The site on this target, a TlpA disulfide reductase family protein from Dyadobacter, posed a problem of mixed chemistry. A binder had to cover aromatic side chains displayed on loops while accommodating nearby charges of both signs.

Target sequence: MCRKQYKIFIICAMLIGCYSARAQPVEIKEGNVAPEIRVPNLKGDTIALSSLRGNLVLIDFWASWCAPCMEEQSELKQLYSKYGHLNGNVKGLRIFGVSLDSKKEAWKKAVRKYNLPWAQVSDLKFWTSPVAKDYQIEALPFNVIVDEQGVIIAMNLHGEALNDFVASYLKEK

Starting minibinder: MTIDEKFDKMEKMAKDIDPEDKEAQDYLRKVHRMYKDGIFKEENIKEMIEVFKDFVKNKPESKLADHADKFIDVIDE

Modelled complex:
Amino acid sequence: MCRKQYKIFIICAMLIGCYSARAQPVEIKEGNVAPEIRVPNLKGDTIALSSLRGNLVLIDFWASWCAPCMEEQSELKQLYSKYGHLNGNVKGLRIFGVSLDSKKEAWKKAVRKYNLPWAQVSDLKFWTSPVAKDYQIEALPFNVIVDEQGVIIAMNLHGEALNDFVASYLKEK
Amino acid sequence: MTIDEKFDKMEKMAKDIDPEDKEAQDYLRKVHRMYKDGIFKEENIKEMIEVFKDFVKNKPESKLADHADKFIDVIDE
Repeated sequence: MCRKQYKIFIICAMLIGCYSARAQPVEIKEGNVAPEIRVPNLKGDTIALSSLRGNLVLIDFWASWCAPCMEEQSELKQLYSKYGHLNGNVKGLRIFGVSLDSKKEAWKKAVRKYNLPWAQVSDLKFWTSPVAKDYQIEALPFNVIVDEQGVIIAMNLHGEALNDFVASYLKEK
Repeated sequence: MTIDEKFDKMEKMAKDIDPEDKEAQDYLRKVHRMYKDGIFKEENIKEMIEVFKDFVKNKPESKLADHADKFIDVIDE
């Protein structure tokens, strides 16, 4: 970088290029944009959280070894059946399942056994997962709800509180 | 040793070998807490420590890299 550049426009161009190529660190709280998630599904295809923009998204952090996570899945299926892709509606609730399993076969077996019909992704890294670090996950189950622009609007809602939040949000939108 | 004593030993080992590797120390603390809270069962612990071992082996900046196998030895005691 030339410090003797008598106009600043070259420095600005380099700074703009650098910033546009990088995600900023994001604090996990309501009002912030949720950190990007870009990891493979069971087929090996990389799926991005940002591909779900335009929807209310429940980001479900779970694992097959997590007994309370597995107990919750039936409640999530009922919620998804009611609000996911409502008949003839392309907007509604999407669920983005992020597994913190370390073994693909255990993850695959759980998805199949519980018939989880929404997007399922994992980097298969348990607590060394960069996603778990980015979301500051301390324990499972954990979830984050983002609006149509990927902004966090709720965290760690379960049971009736989750159902009421989703129902209220989608009635008003 | 009990499972709690094994975790106490591993947490102490990680801190003694590399007090600056907070990420490794946090990993062990989180796994230990989740075990205490009944989130997973004893049969899952070895897998979680195998992942820890591979993780620290691949951290060239961590002094734990040369000691990674010792953590599996604690589980097998």

The binder's second and third helices and their connecting loop faced the target's Trp65, Phe126 and Trp127, with target Lys133 and Glu138 nearby. All structures and binding effects described here came from a prediction model, not from experiments.

## Variant 1: K30R

K30R, in helix 2, left predicted binding essentially unchanged. The lysine had packed against and formed a salt bridge with target Glu138, and hydrogen-bonded to the backbone of target Ile137. Arginine preserved only the salt bridge and was not adopted.

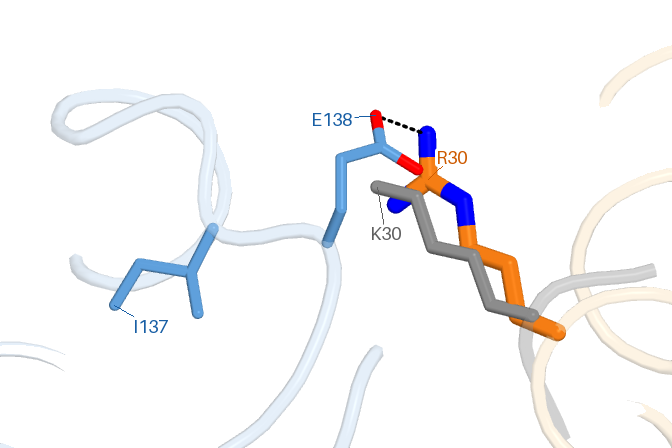
K30R near target Ile137 and Glu138, with the old side chain gray, the new one orange and target residues blue. The close-ups each come from a single predicted structure, whose polar contacts are dashed; the text counts only contacts that most of the models share.

## Variant 2: V31D, F40L, I49F, A65P

Combining V31D, F40L, I49F and A65P sharply reduced predicted binding, and the model could not place the binder reliably. Val31 had rested on target Phe126 and Phe40 on target Trp65, while binder Ile49 and Ala65 lacked stable target contacts. A carboxylate beside an aromatic ring or a proline in helix 4 could have been responsible. The starting design remained the baseline.

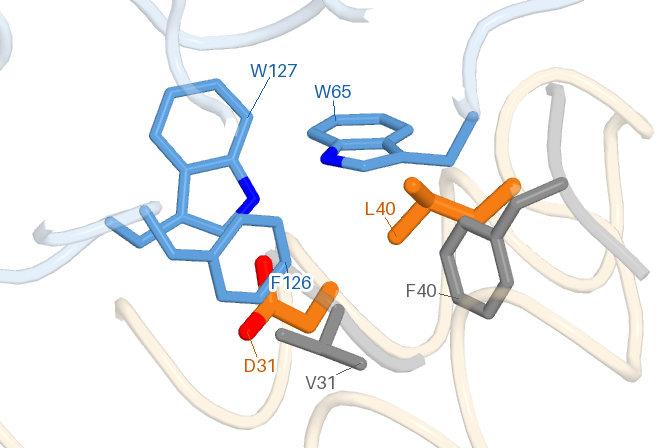
V31D and F40L overlaid on the earlier pose, beside target Trp65, Phe126 and Trp127.

## Variant 3: Y27Q, V31A, F40L, F55Y

Predicted binding improved with Y27Q, V31A, F40L and F55Y, which became the baseline. In helix 2, Gln27 kept tyrosine's contacts with target Trp127 and Thr128, and Ala31 just grazed Trp127; both let go of target Phe126. Leu40 still met target Trp65, and Tyr55 still met Thr128. Smaller side chains may have accommodated the target's rings better, though no mutation was isolated.

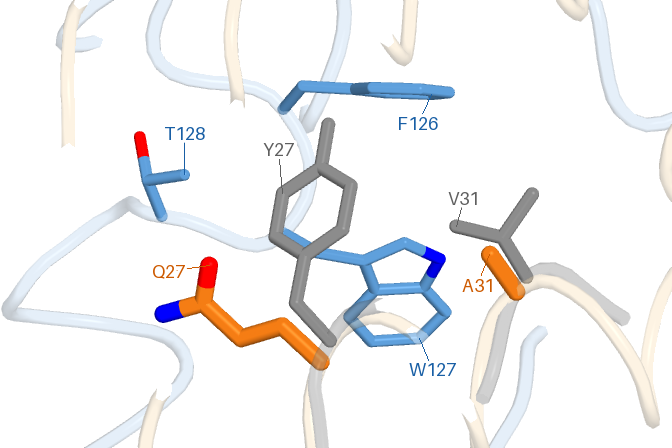
Y27Q and V31A beside target Phe126, Trp127 and Thr128.

## Variant 4: M34L, M48V

M34L with M48V greatly reduced predicted binding and was discarded. Leu34 retained target Trp65 and Trp127 but lost methionine's contact with target Ala139. Val48, like Met48, touched target Phe126. The shorter, branched replacements may have filled the interface less well.

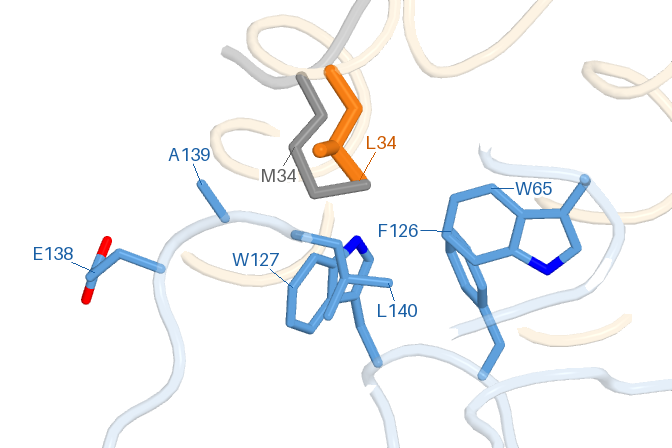
M34L among target Trp65, Phe126, Trp127 and Ala139.

## Variant 5: D37K, M48F

D37K and M48F together improved predicted binding and were carried forward. In helix 3, Phe48 reached target Trp127 as well as Phe126, while Lys37 brushed target Ala139, a contact aspartate had lacked. Binder Gln27 gained hydrogen bonds to target Trp127 and Thr128, and Ala31 settled against Trp127. Fuller aromatic packing was a plausible cause, but the charge reversal could also have contributed.

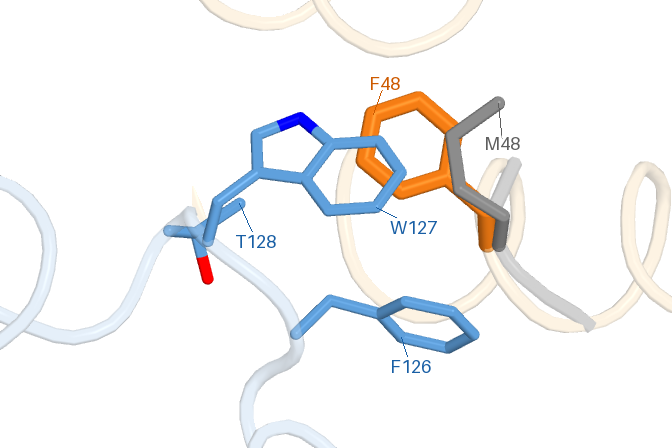
M48F beside target Phe126, Trp127 and Thr128.

## Variant 6: I49L

With I49L, predicted binding improved, giving a new baseline. Neither side chain held a lasting target contact, so the interface offered no explanation. Leucine's greater helix propensity may have helped helix 3.

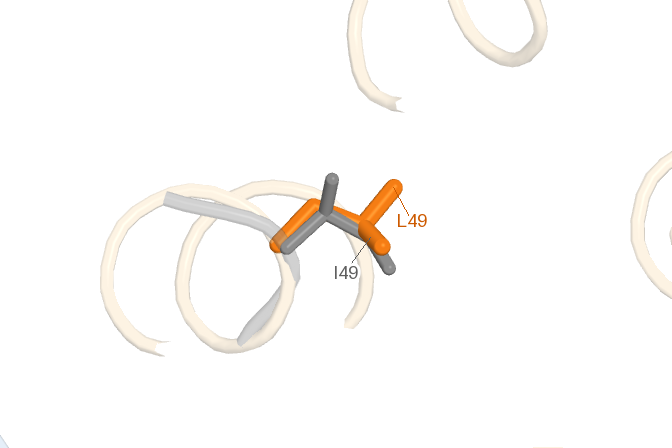
I49L, with no target residue close enough to show.

## Variant 7: V51R

V51R caused a large reduction in predicted binding, left no dependable pose and was rejected. Val51, in helix 3, had packed against target Lys125 and Phe126. A long, positive side chain probably fitted poorly between a lysine and an aromatic ring.

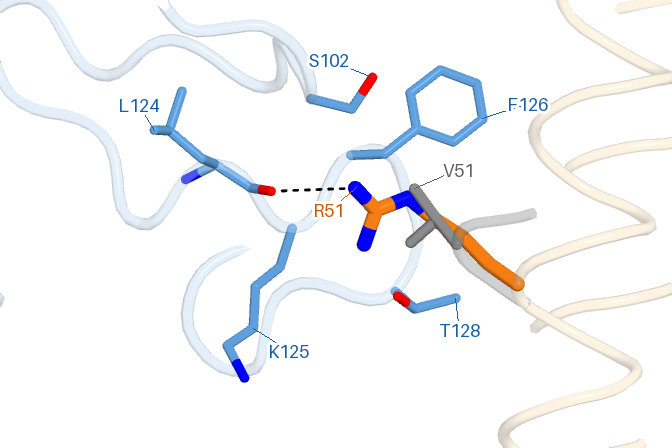
V51R near target Lys125, Phe126 and Thr128.

## Variant 8: L40I

Predicted binding was reduced by L40I, so leucine stayed in the loop. Isoleucine kept target Trp65 but exchanged target Trp127 for Phe126, and binder Gln27 lost its hydrogen bonds to Trp127. Since the two residues are isomers, shape apparently mattered here.

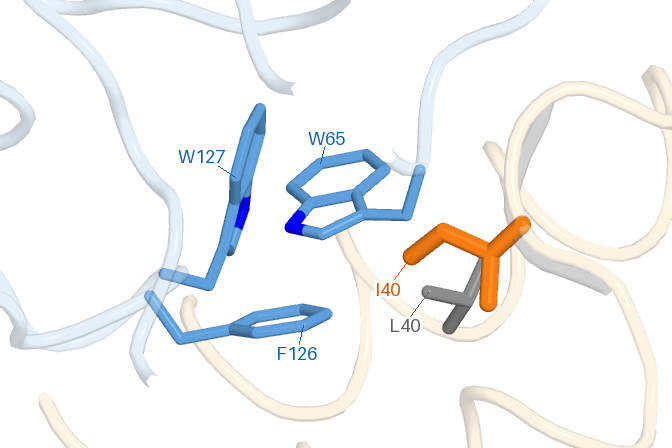
L40I beside target Trp65, Phe126 and Trp127.

## Variant 9: A31V, L40F

Restoring the starting residues with A31V and L40F strongly reduced predicted binding, and the baseline stood. Both positions lost target Trp127: Val31 had no stable partner, and Phe40 touched target Trp65 and Phe126. Binder Phe48's packing and Gln27's hydrogen bonds with Trp127 also disappeared, suggesting that the added bulk disturbed the fit around that ring.

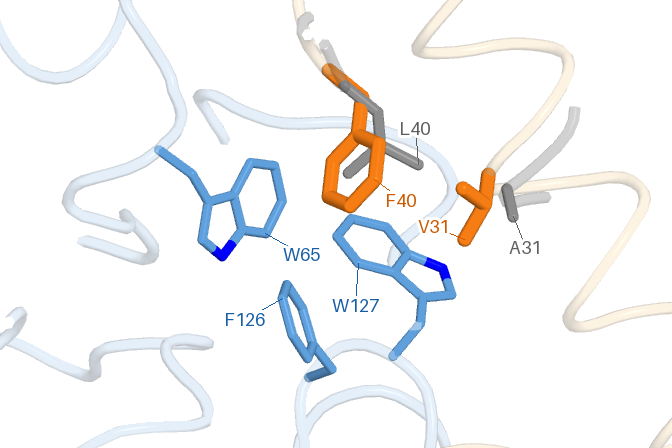
A31V and L40F beside target Trp65, Phe126 and Trp127.

## Variant 10: E23A

E23A, in helix 2, reduced predicted binding substantially and was dropped. Glutamate had lain against target Lys133 and formed a salt bridge with it. Alanine, short and neutral, did neither, which pointed to this charge pair as an anchor.

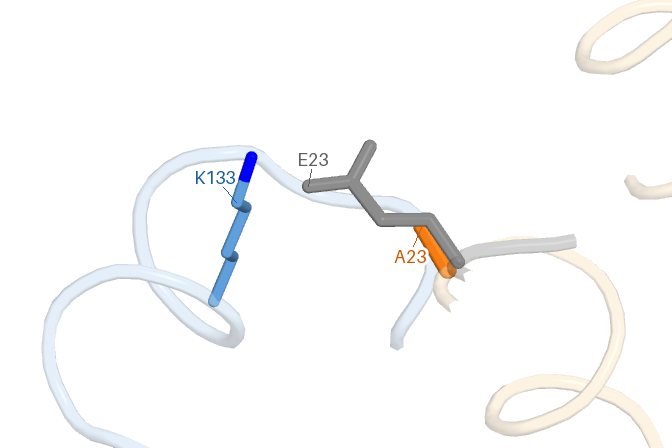
E23A opposite target Lys133.

## Variant 11: F48Y

After F48Y, predicted binding was about the same, and phenylalanine was retained. Tyrosine packed against the same target rings, Phe126 and Trp127. Its hydroxyl seemed tolerated without offering an advantage.

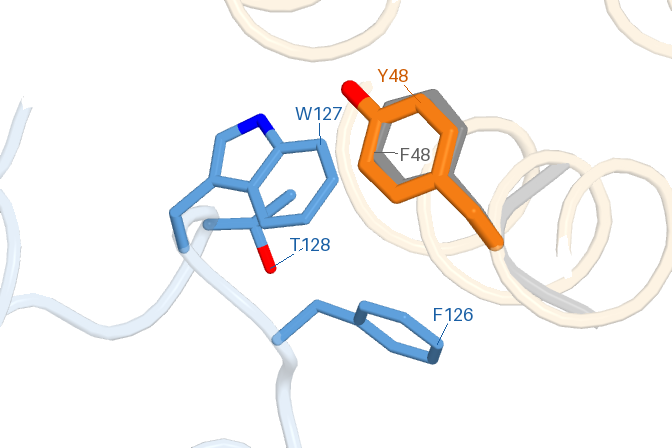
F48Y beside target Phe126, Trp127 and Thr128.

## Variant 12: D54K

The charge reversal D54K left predicted binding effectively unchanged and was not kept. Neither residue engaged the target consistently from this helix 3 position, which probably explained the indifference.

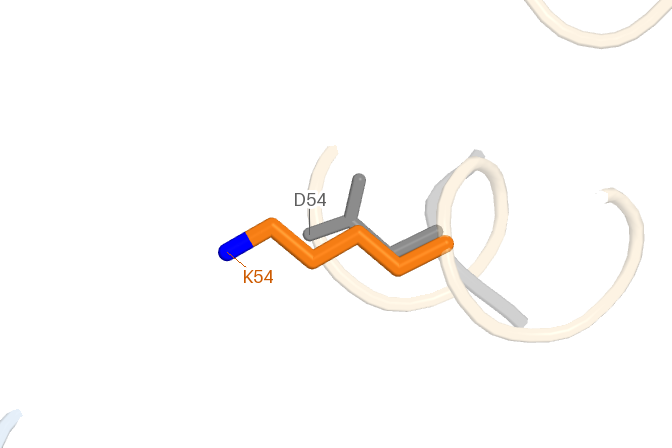
D54K, with no target residue near enough to draw.

## Variant 13: E23Q, F48L

Pairing E23Q with F48L reduced predicted binding by a wide margin, so neither was adopted. Gln23 still touched target Lys133 but could not form the salt bridge. Leu48 kept target Phe126 and lost Trp127, as did not happen with tyrosine, and binder Gln27's hydrogen bonds to Trp127 vanished. Either mutation could have accounted for the result.

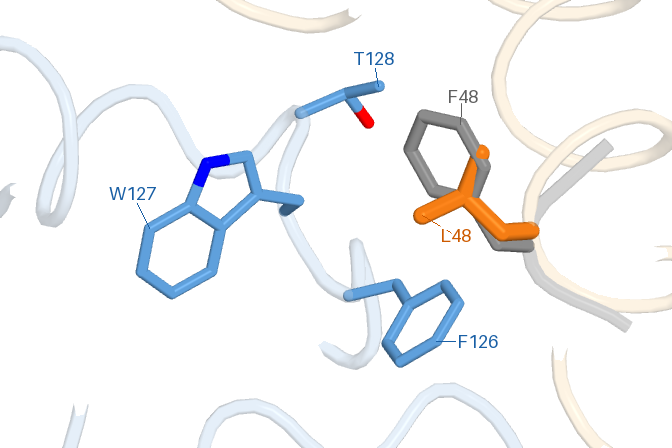
F48L near target Phe126, Trp127 and Thr128.

## Variant 14: E23Y, Q27M, E47Y, F48I

E23Y, Q27M, E47Y and F48I together greatly reduced predicted binding, leaving the baseline in place. The pose shifted. Tyr23 abandoned target Lys133 for Trp127, and Met27 touched that tryptophan without glutamine's hydrogen bonds. Glu47 had hydrogen-bonded to target Ser102 and touched Phe126; Tyr47 instead bonded to target Asp101 and the neighboring backbone. Ile48 traded target Phe126 for Trp65. The new contacts apparently did not compensate for those lost.

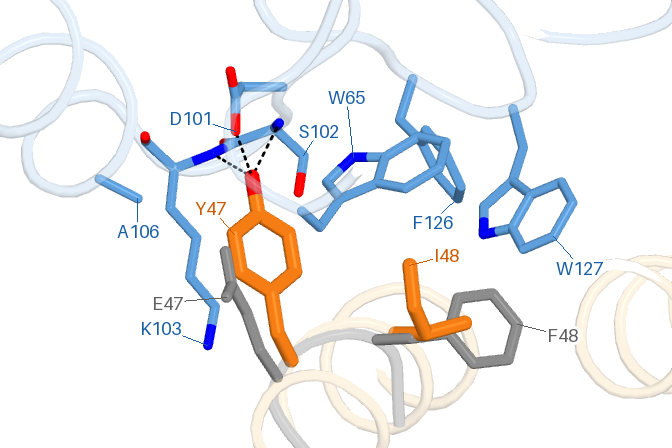
E47Y and F48I near target Trp65, Asp101, Ser102, Phe126 and Trp127, with the old binder overlaid on the new pose.

## Variant 15: F48L

On its own, F48L severely reduced predicted binding and was rejected. Leucine again reached target Phe126 but not Trp127, and binder Gln27 again lost its hydrogen bonds to Trp127. This mutation was therefore sufficient for a large loss like that of variant 13. An aromatic ring seemed to span the two target residues best.

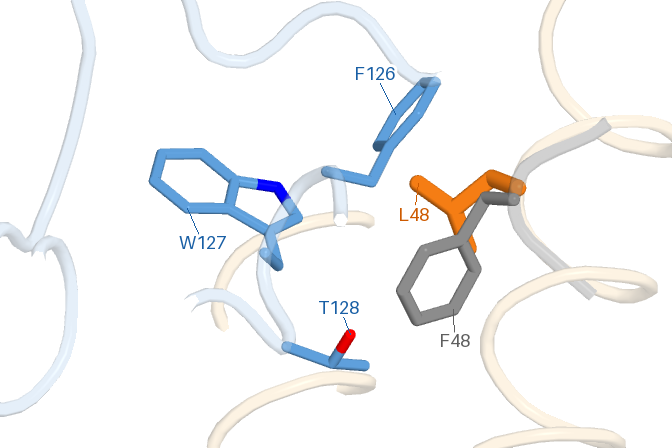
F48L alone, beside target Phe126, Trp127 and Thr128.

## Variant 16: R33V

Predicted binding improved with R33V, which entered the baseline. Arg33, in helix 2, had formed a salt bridge with target Glu138, which valine only skimmed, and binder Gln27 lost a hydrogen bond to target Trp127. These losses did not explain the gain, although binder Arg29 still paired with Glu138 and may have made Arg33 dispensable.

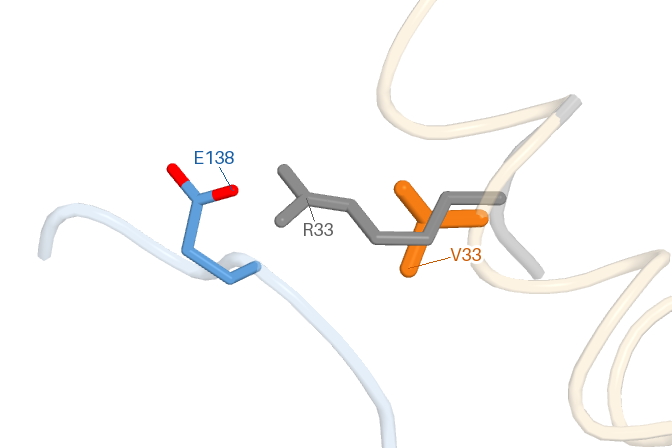
R33V next to target Glu138.

## Variant 17: Y55M

Y55M reduced predicted binding, so tyrosine remained. Both residues packed against target Thr128 from helix 3, and binder Gln27 even gained hydrogen bonds to target Trp127. The contacts left the decline unexplained, though a rigid ring may have covered Thr128 better than a flexible chain.

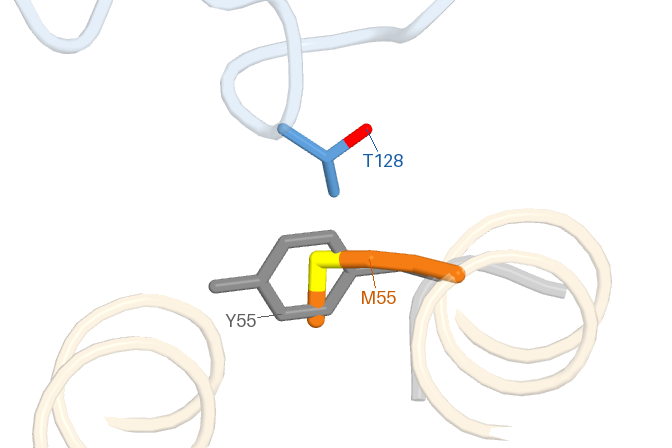
Y55M against target Thr128.

## What the predictions favored

Variant 16 was the best design, carrying Y27Q, V31A, R33V, D37K, F40L, M48F, I49L and F55Y. Its interface was modelled confidently, and its predicted binding was greatly improved over the start.

Final sequence: MTIDEKFDKMEKMAKDIDPEDKEAQDQLRKAHVMYKKGILKEENIKEFLEVFKDYVKNKPESKLADHADKFIDVIDE

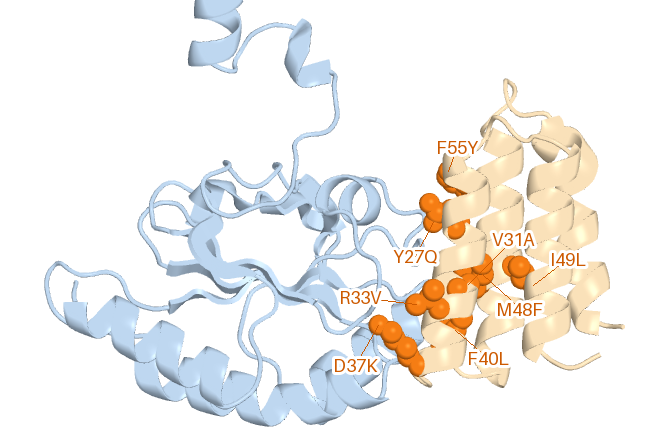
The final complex, with the target pale blue, the binder pale orange and side chains that differ from the start as orange spheres.

The predictions favored a close fit around the target's Trp65, Phe126 and Trp127. The clearest preferences were phenylalanine or tyrosine at binder position 48 and leucine over isoleucine at 40. Small Ala31, flexible Met34 and hydrogen-bonding Gln27 completed the packing around Trp127, although none was tested alone. Compact, nonpolar Val51 suited target Phe126, and aromatic Tyr55 suited target Thr128.

Among polar contacts, the model favored an acidic binder residue at 23, facing target Lys133. The best design also retained Arg29 against target Glu138, Lys30 against the backbone of target Ile137 and Glu47 against target Ser102, while valine at 33 and leucine at 49 helped for less evident reasons. The changes to avoid, according to the predictions, were removing the Lys133 salt bridge, placing arginine at 51, giving up the ring at 48 or 55, and enlarging 31 and 40 together.